# Designing a minibinder for a bacterial rhodanese domain

The target, from a bacterial rhodanese domain-containing protein, has the sequence: MEFEITVIEAFERMQKSEELQLLDLRPAQDFQKKSIPGFVNLPMSELSAELGQLGGKKTTLLLCEDGSKSHQARVLLEACGYPSLVIRGGMKDWEGIIEPALGDI

The starting binder, a helical protein of 82 residues, has the sequence: NPPTEEERRLAEELMREAMGAAQLYLDLLADPEAPPELIERAREIVREYVELIREVRRGQGEAVQERIERIRREMRELEAQQ

The two are predicted to dock like this:
Amino acid sequence: MEFEITVIEAFERMQKSEELQLLDLRPAQDFQKKSIPGFVNLPMSELSAELGQLGGKKTTLLLCEDGSKSHQARVLLEACGYPSLVIRGGMKDWEGIIEPALGDI
Amino acid sequence: NPPTEEERRLAEELMREAMGAAQLYLDLLADPEAPPELIERAREIVREYVELIREVRRGQGEAVQERIERIRREMRELEAQQ
Repeated sequence: MEFEITVIEAFERMQKSEELQLLDLRPAQDFQKKSIPGFVNLPMSELSAELGQLGGKKTTLLLCEDGSKSHQARVLLEACGYPSLVIRGGMKDWEGIIEPALGDI
Repeated sequence: NPPTEEERRLAEELMREAMGAAQLYLDLLADPEAPPELIERAREIVREYVELIREVRRGQGEAVQERIERIRREMRELEAQQ
């Protein structure tokens, strides 16, 4: 809980114009096929190139395919000064929960 | 200074090691019997790896070699205590 949020919570925070950094950790191929507006792709394999940069105070939301390796990335980003939360269930939960709700709107 | 090609490769090595340290930290957090001292040591190792990656990518690879040897030794010692 403390280090995760649900896709519903993530969606709500994104709607509030909160200062968030939205990172999609999936491979570039998956990001190109489907991505969530506002997310920037930073594939897990390229994470080292960004660890040298100090982050701002923005909370970082981390998206992966199903959440399985996101906490390793979270620990590293936290150590870089990026307060980070993992989106529980990743893109799978987003597709299963958020997209059906948006599709009726 | 931009990093040399050797420094970029070293940063990638350190990144793989840092991911391993992060996993060890997460494993210790999930273990209800893990001593708090070990959990804190794992967290400090992750932080040092991150700082070392930053220094190597700034072109300071030679300046931090002793620190790299030290953190690798500390990681091995922590792994042995599991």

The binder's first two helices lie against a mostly helical site on the target. It combines the nonpolar Met44, Leu47, Leu51, Val75, Leu76 and Cys80 with the small Ser48 and Ala49 and the polar His71 and Gln72.

All structures and outcomes here are computed, and none has been checked by experiment. Each design mutates the reference, meaning the best binder so far, and is compared with it.

## 1. Position 54

Binder Arg54, on helix 2, grazes target Leu51 and Gly52. If you mutate arginine 54 to tryptophan, what would you anticipate?

A decline in predicted binding, with no reliable placement on the target. A rigid, bulky indole may fit this edge less easily than a flexible chain.

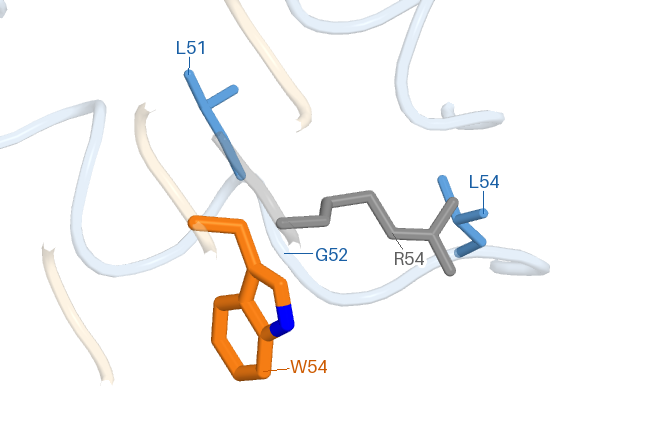
Arginine 54 to tryptophan near target Leu51 and Gly52, with the old side chain gray, the new one orange and target residues blue. The close-ups each come from a single predicted structure, whose polar contacts are dashed; only those that persist from model to model count as bonds in the text.

## 2. Position 22

Binder Ala22, on helix 1, rests against target Val75. Is the binder improved by mutating alanine 22 to histidine?

It appears not: predicted binding worsens sharply, and the complex becomes uncertain. Alanine probably lets the helix approach closely, leaving no room for a ring.

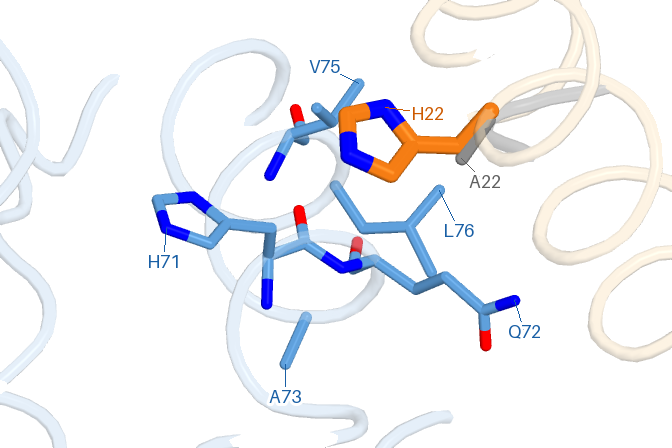
Alanine 22 to histidine near target Gln72, Val75 and Leu76.

## 3. Positions 15 and 26

On helix 1, binder Met15 contacts target Leu47, Ser48, Leu51 and Leu76, while binder Leu26 contacts His71, Gln72 and Val75. Does mutating methionine 15 to leucine and leucine 26 to alanine make the binder stick better?

No, modelled binding is much worse, and no dependable arrangement emerges. Both mutations could disturb nonpolar packing, but this design cannot separate their effects.

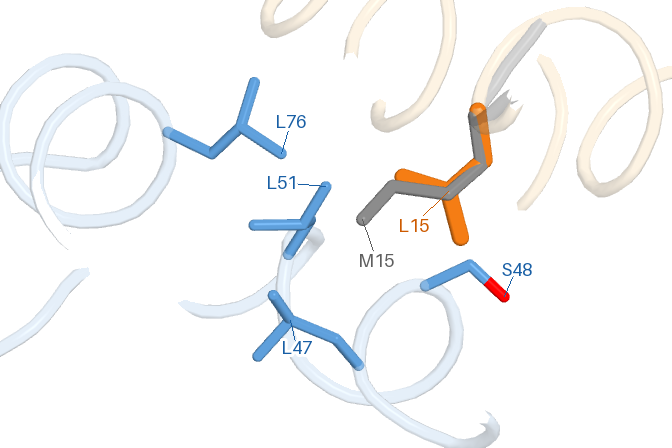
Methionine 15 to leucine near target Leu47, Ser48, Leu51 and Leu76.

## 4. Position 57

Binder Arg57, on helix 2, leans on target Ala49. Does mutating arginine 57 to serine improve binding?

No, the prediction is roughly neutral, so arginine stays. The serine hydrogen bonds to the backbone of target Ser48, perhaps offsetting the lost packing.

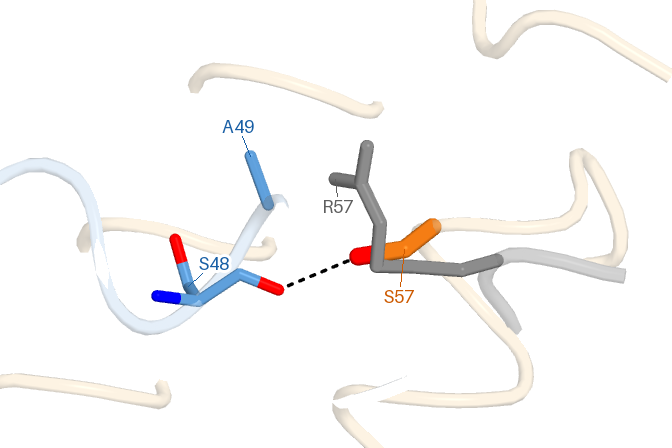
Arginine 57 to serine near target Ser48 and Ala49.

## 5. Position 15

Binder Met15 sits among target Leu47, Ser48, Leu51 and Leu76. Does mutating methionine 15 to phenylalanine give a better, worse or equivalent binder?

A better one, by prediction, and it becomes the reference. Phenylalanine meets the same residues, and binder Glu12 gains a hydrogen bond to target Ser48. The broad ring plausibly fills this leucine-lined patch more completely.

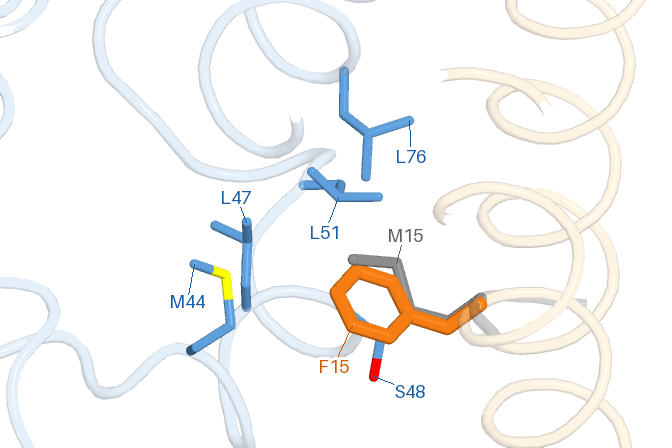
Methionine 15 to phenylalanine near target Leu47, Ser48, Leu51 and Leu76.

## 6. Positions 15, 46 and 47

Binder Phe15 covers the leucine patch. On helix 2, binder Val46 contacts target Val75, and binder Arg47 brushes target Ala79. What would you expect from mutating phenylalanine 15 to valine, valine 46 to tyrosine and arginine 47 to tryptophan?

A steep predicted decline, with the binder docked differently. Tyr46 lies against target Ile97 and hydrogen bonds to its backbone, Trp47 meets Pro100, and Val15 just reaches Ala101 and Leu102. Shrinking one side chain while enlarging others may spoil the original fit.

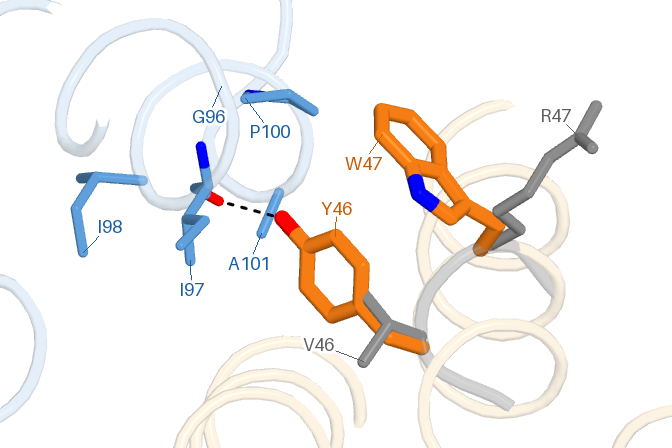
Valine 46 to tyrosine and arginine 47 to tryptophan near target Ile97 and Pro100.

## 7. Position 15

Binder Phe15 contacts target Leu47, Ser48, Leu51 and Leu76. Is the binder improved by mutating phenylalanine 15 to aspartate?

Apparently not: computed binding falls steeply, and the binder finds no convincing position. Aspartate gives up the ring's surface and would bury a charge among leucines, which is likely costly.

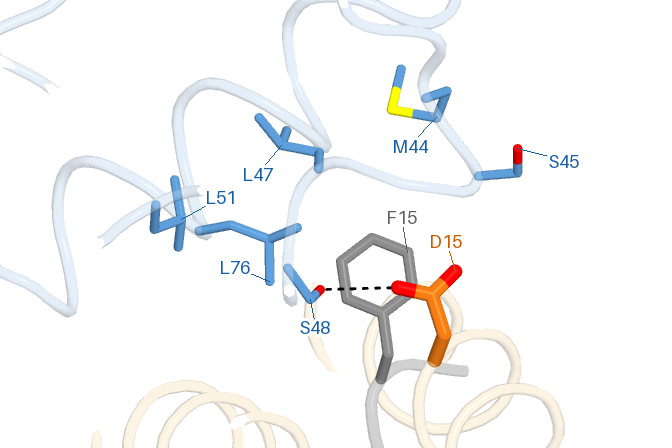
Phenylalanine 15 to aspartate near target Leu47, Ser48, Leu51 and Leu76.

## 8. Positions 15 and 57

Binder Phe15 occupies the leucine patch, and binder Arg57 now touches target Ser48 and Ala49. In your view, does mutating phenylalanine 15 to arginine and arginine 57 to lysine tighten binding?

No, predicted binding is far weaker, with no trustworthy complex. A charge among the leucines is again the likelier cause, though the lysine's share is unknown.

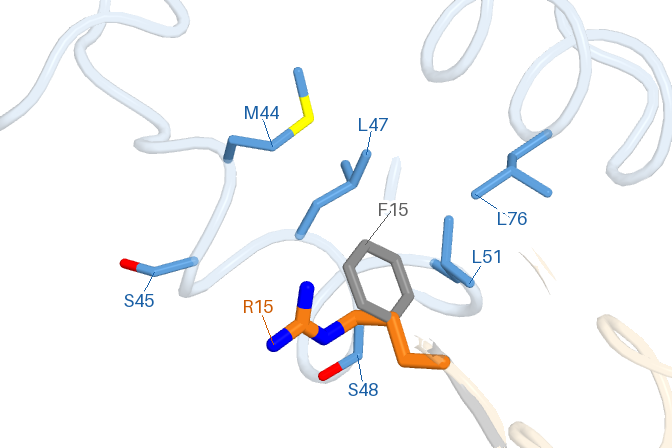
Phenylalanine 15 to arginine near target Leu47, Ser48, Leu51 and Leu76.

## 9. Position 50

Binder Val50, on helix 2, lightly touches target Leu76, Ala79 and Cys80 in the reference. Does mutating valine 50 to arginine improve binding?

No, it makes modelled binding much worse and leaves the docking unresolved. A long, charged chain probably cannot fit this nonpolar spot, however light valine's contacts look.

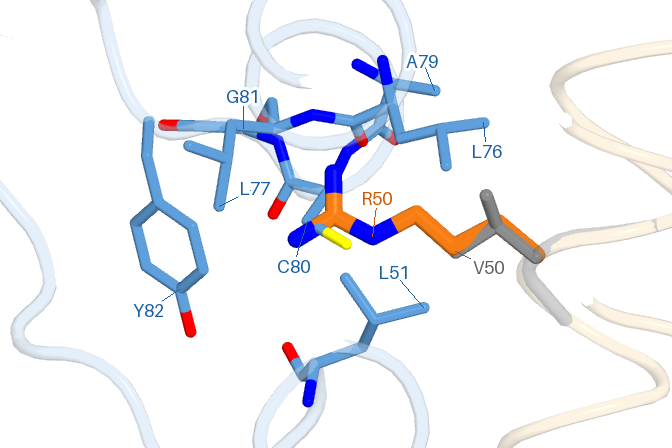
Valine 50 to arginine near target Leu76, Ala79 and Cys80.

## 10. Positions 15 and 25

Binder Phe15 meets the target's leucines, while binder Tyr25, on helix 1, lies against target Val75. Is a binder with phenylalanine 15 mutated to leucine and tyrosine 25 to lysine better, worse or equivalent?

Far worse in the prediction, with no secure placement. Each mutation removes an aromatic ring from a nonpolar partner, so either or both could be responsible.

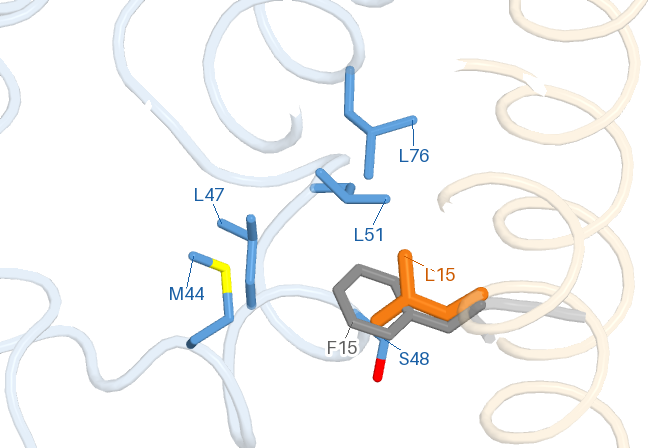
Phenylalanine 15 to leucine near target Leu47, Leu51 and Leu76.

## 11. Position 57

Binder Arg57 rests on target Ser48 and Ala49. If you mutate arginine 57 to histidine, what outcome would you anticipate?

A predicted improvement, which is carried forward. Histidine hydrogen bonds to the backbone of target Ser48 and packs against Ala49 and Gly52, although binder Glu12 loses its bond to Ser48. Serine made a similar backbone bond without a gain, so the ring's added packing may be the difference.

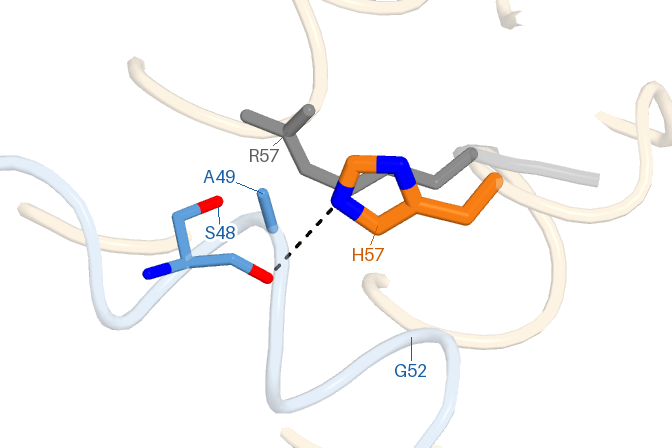
Arginine 57 to histidine near target Ser48, Ala49 and Gly52.

## 12. Positions 53 and 54

On helix 2, binder Ile53 contacts target Leu51. Binder Arg54 now touches target Cys80 and hydrogen bonds to the backbones of Leu51 and Cys80. Is the binder improved by mutating isoleucine 53 to serine and arginine 54 to leucine?

It appears not; predicted binding drops a long way. Neither new residue keeps a lasting contact. Binder Ala18 also loses target Leu76, and binder Ala22 and Gln23 stop packing against Gln72, suggesting that the disturbance spreads to helix 1.

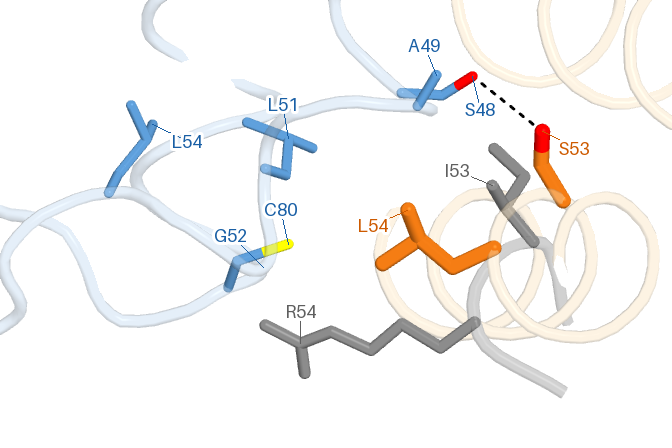
Isoleucine 53 to serine and arginine 54 to leucine near target Leu51, Gly52 and Cys80.

## 13. Position 26

Binder Leu26 spans target His71, Gln72 and Val75. Does mutating leucine 26 to alanine make the binder hold on better?

No, expected binding is far poorer, and the binder has no clear position. Alanine is probably too short to cover this end of the site. This mutation alone could therefore account for the decline in design 3.

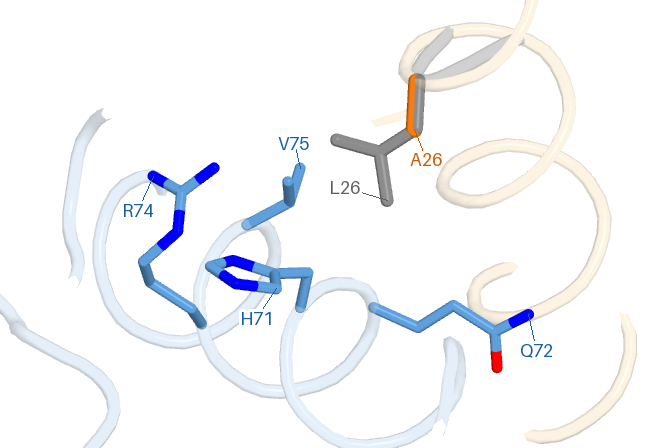
Leucine 26 to alanine near target His71, Gln72 and Val75.

## 14. Position 22

Binder Ala22 now nestles against target Gln72 and Val75. Does mutating alanine 22 to methionine improve binding?

No, predicted binding is much worse, without a credible complex. Flexible, nonpolar methionine fares poorly just as histidine does, which points to size as the obstacle.

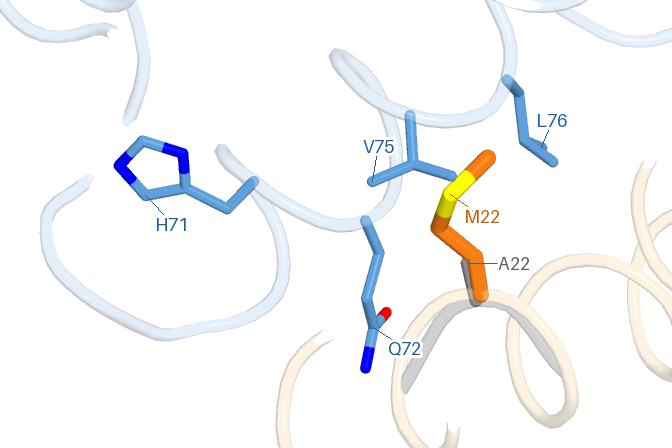
Alanine 22 to methionine near target Gln72, Val75 and Leu76.

## 15. Positions 19 and 56

Binder Met19, on helix 1, contacts target Met44, Gln72 and Leu76, while binder Val56, on helix 2, has no lasting contact. How would you rate mutating methionine 19 to valine and valine 56 to alanine: better, worse or equivalent?

Better, as modelled, and both mutations enter the reference. Val19 touches only target Gln72, and Ala56 stays off the target. Binder Ala22 trades Gln72 for Leu76, and binder His57 adds a hydrogen bond to Ser48. Binder Ala18 loses Leu76, and binder Gln23 its packing on Gln72. The helices may settle more comfortably, but neither mutation can be credited alone.

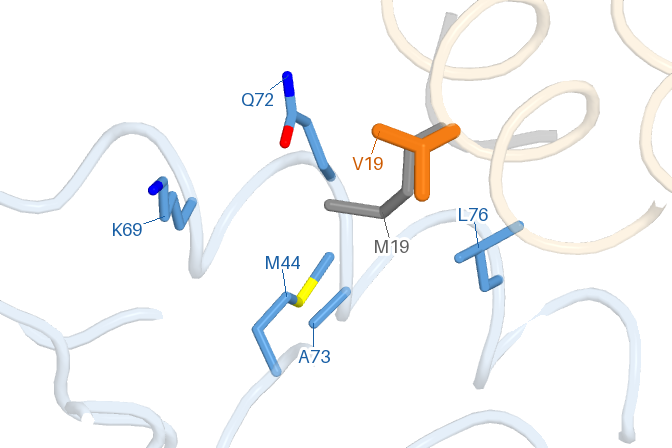
Methionine 19 to valine near target Met44, Gln72 and Leu76.

## 16. Position 12

Binder Glu12, on helix 1, only skims target Ser48. What would you expect from mutating glutamate 12 to aspartate?

Essentially no predicted change, so glutamate stays. Aspartate skims the same serine with the same charge, and length seems unimportant at this margin.

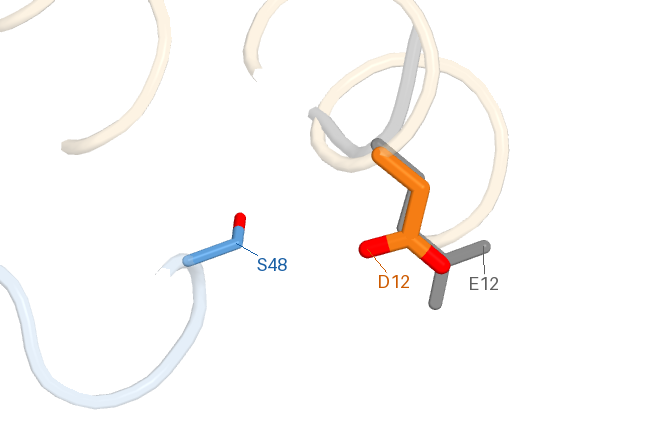
Glutamate 12 to aspartate near target Ser48.

## 17. Positions 54, 62 and 69

Binder Arg54 now just brushes target Gly52 and Cys80. Binder Glu62 and Glu69, on helix 3, have no regular target contact. Is the binder improved by mutating arginine 54 to leucine, glutamate 62 to alanine and glutamate 69 to arginine?

It appears so in the prediction, and the reference takes all three. Leu54 packs against target Leu51, a natural nonpolar pairing, while Ala62 and Arg69 stay off the interface. Their part in the gain is unknown. Leu54 also appears in design 12, so that decline may stem from losing binder Ile53, or from the hydrogen bonds Arg54 makes in that reference.

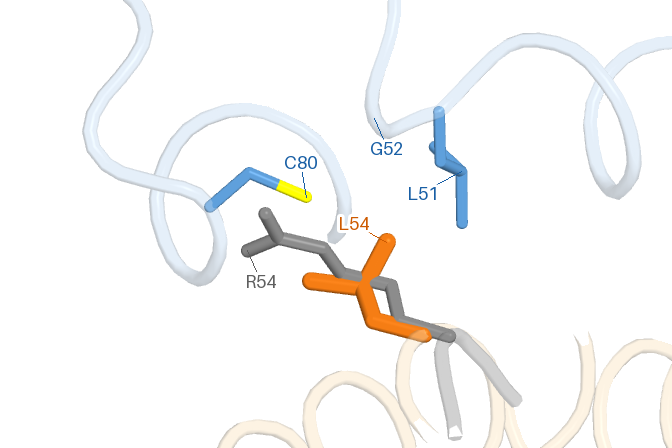
Arginine 54 to leucine near target Leu51, Gly52 and Cys80.

## 18. Positions 11 and 18

On helix 1, binder Ala11 grazes target Ser48 and binder Ala18 grazes target Leu76. Does mutating alanine 11 to leucine and alanine 18 to histidine make the binder stick better?

No, computed binding is far worse, and the docking is uncertain. Either larger side chain could hold the helix away from the target.

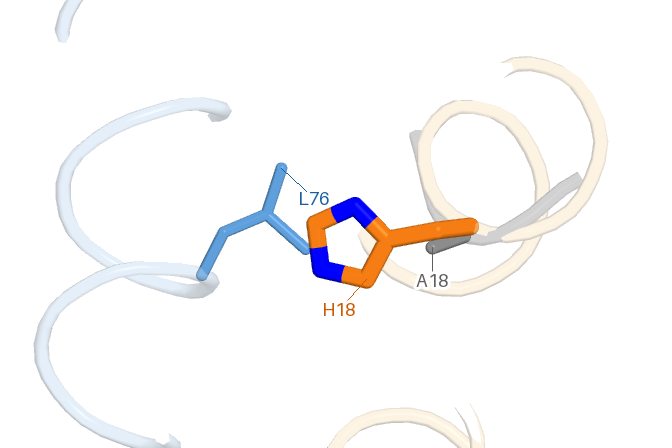
Alanine 18 to histidine near target Leu76.

## What does this target want from a binder?

The best binder overall is design 17, with the sequence: NPPTEEERRLAEELFREAVGAAQLYLDLLADPEAPPELIERAREIVREYVELILEAHRGQGAAVQERIRRIRREMRELEAQQ

It carries Phe15, Val19, Leu54, Ala56, His57, Ala62 and Arg69. Its predicted binding is far better than the starting binder's, and its interface is modelled with confidence.

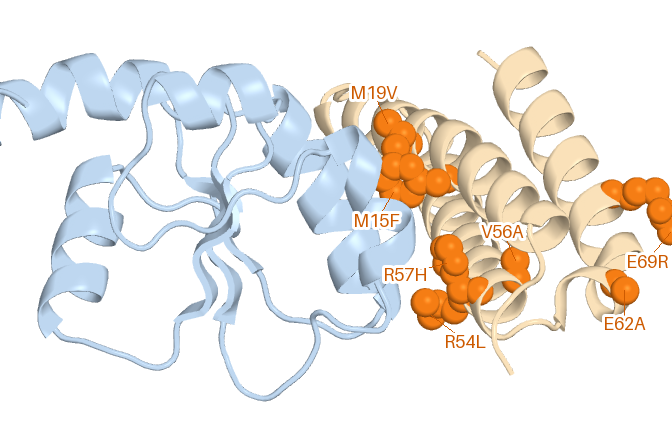
The final complex, with the target pale blue, the binder pale orange and side chains that differ from the start as orange spheres.

On helix 1, the predictions favor phenylalanine at 15 against target Leu47, Leu51 and Leu76, a small alanine at 22 against Val75 and Leu76, and leucine at 26 across His71, Gln72 and Val75. Binder Val19 touches target Gln72, binder Gln23 hydrogen bonds to it, and binder Tyr25 helps cover Val75.

On helix 2, they favor compact nonpolar residues: Val46 on target Val75, Val50 on Leu76, Ala79 and Cys80, and Leu54 on Leu51, with binder Ile53 probably worth keeping. Histidine at 57 offers both packing and hydrogen bonding at target Ser48 and Ala49.

The predictions disfavor charge at binder position 15, arginine at 50, bulk at 22, shortening Leu26, tryptophan at 54, and enlarging Ala11 and Ala18 together.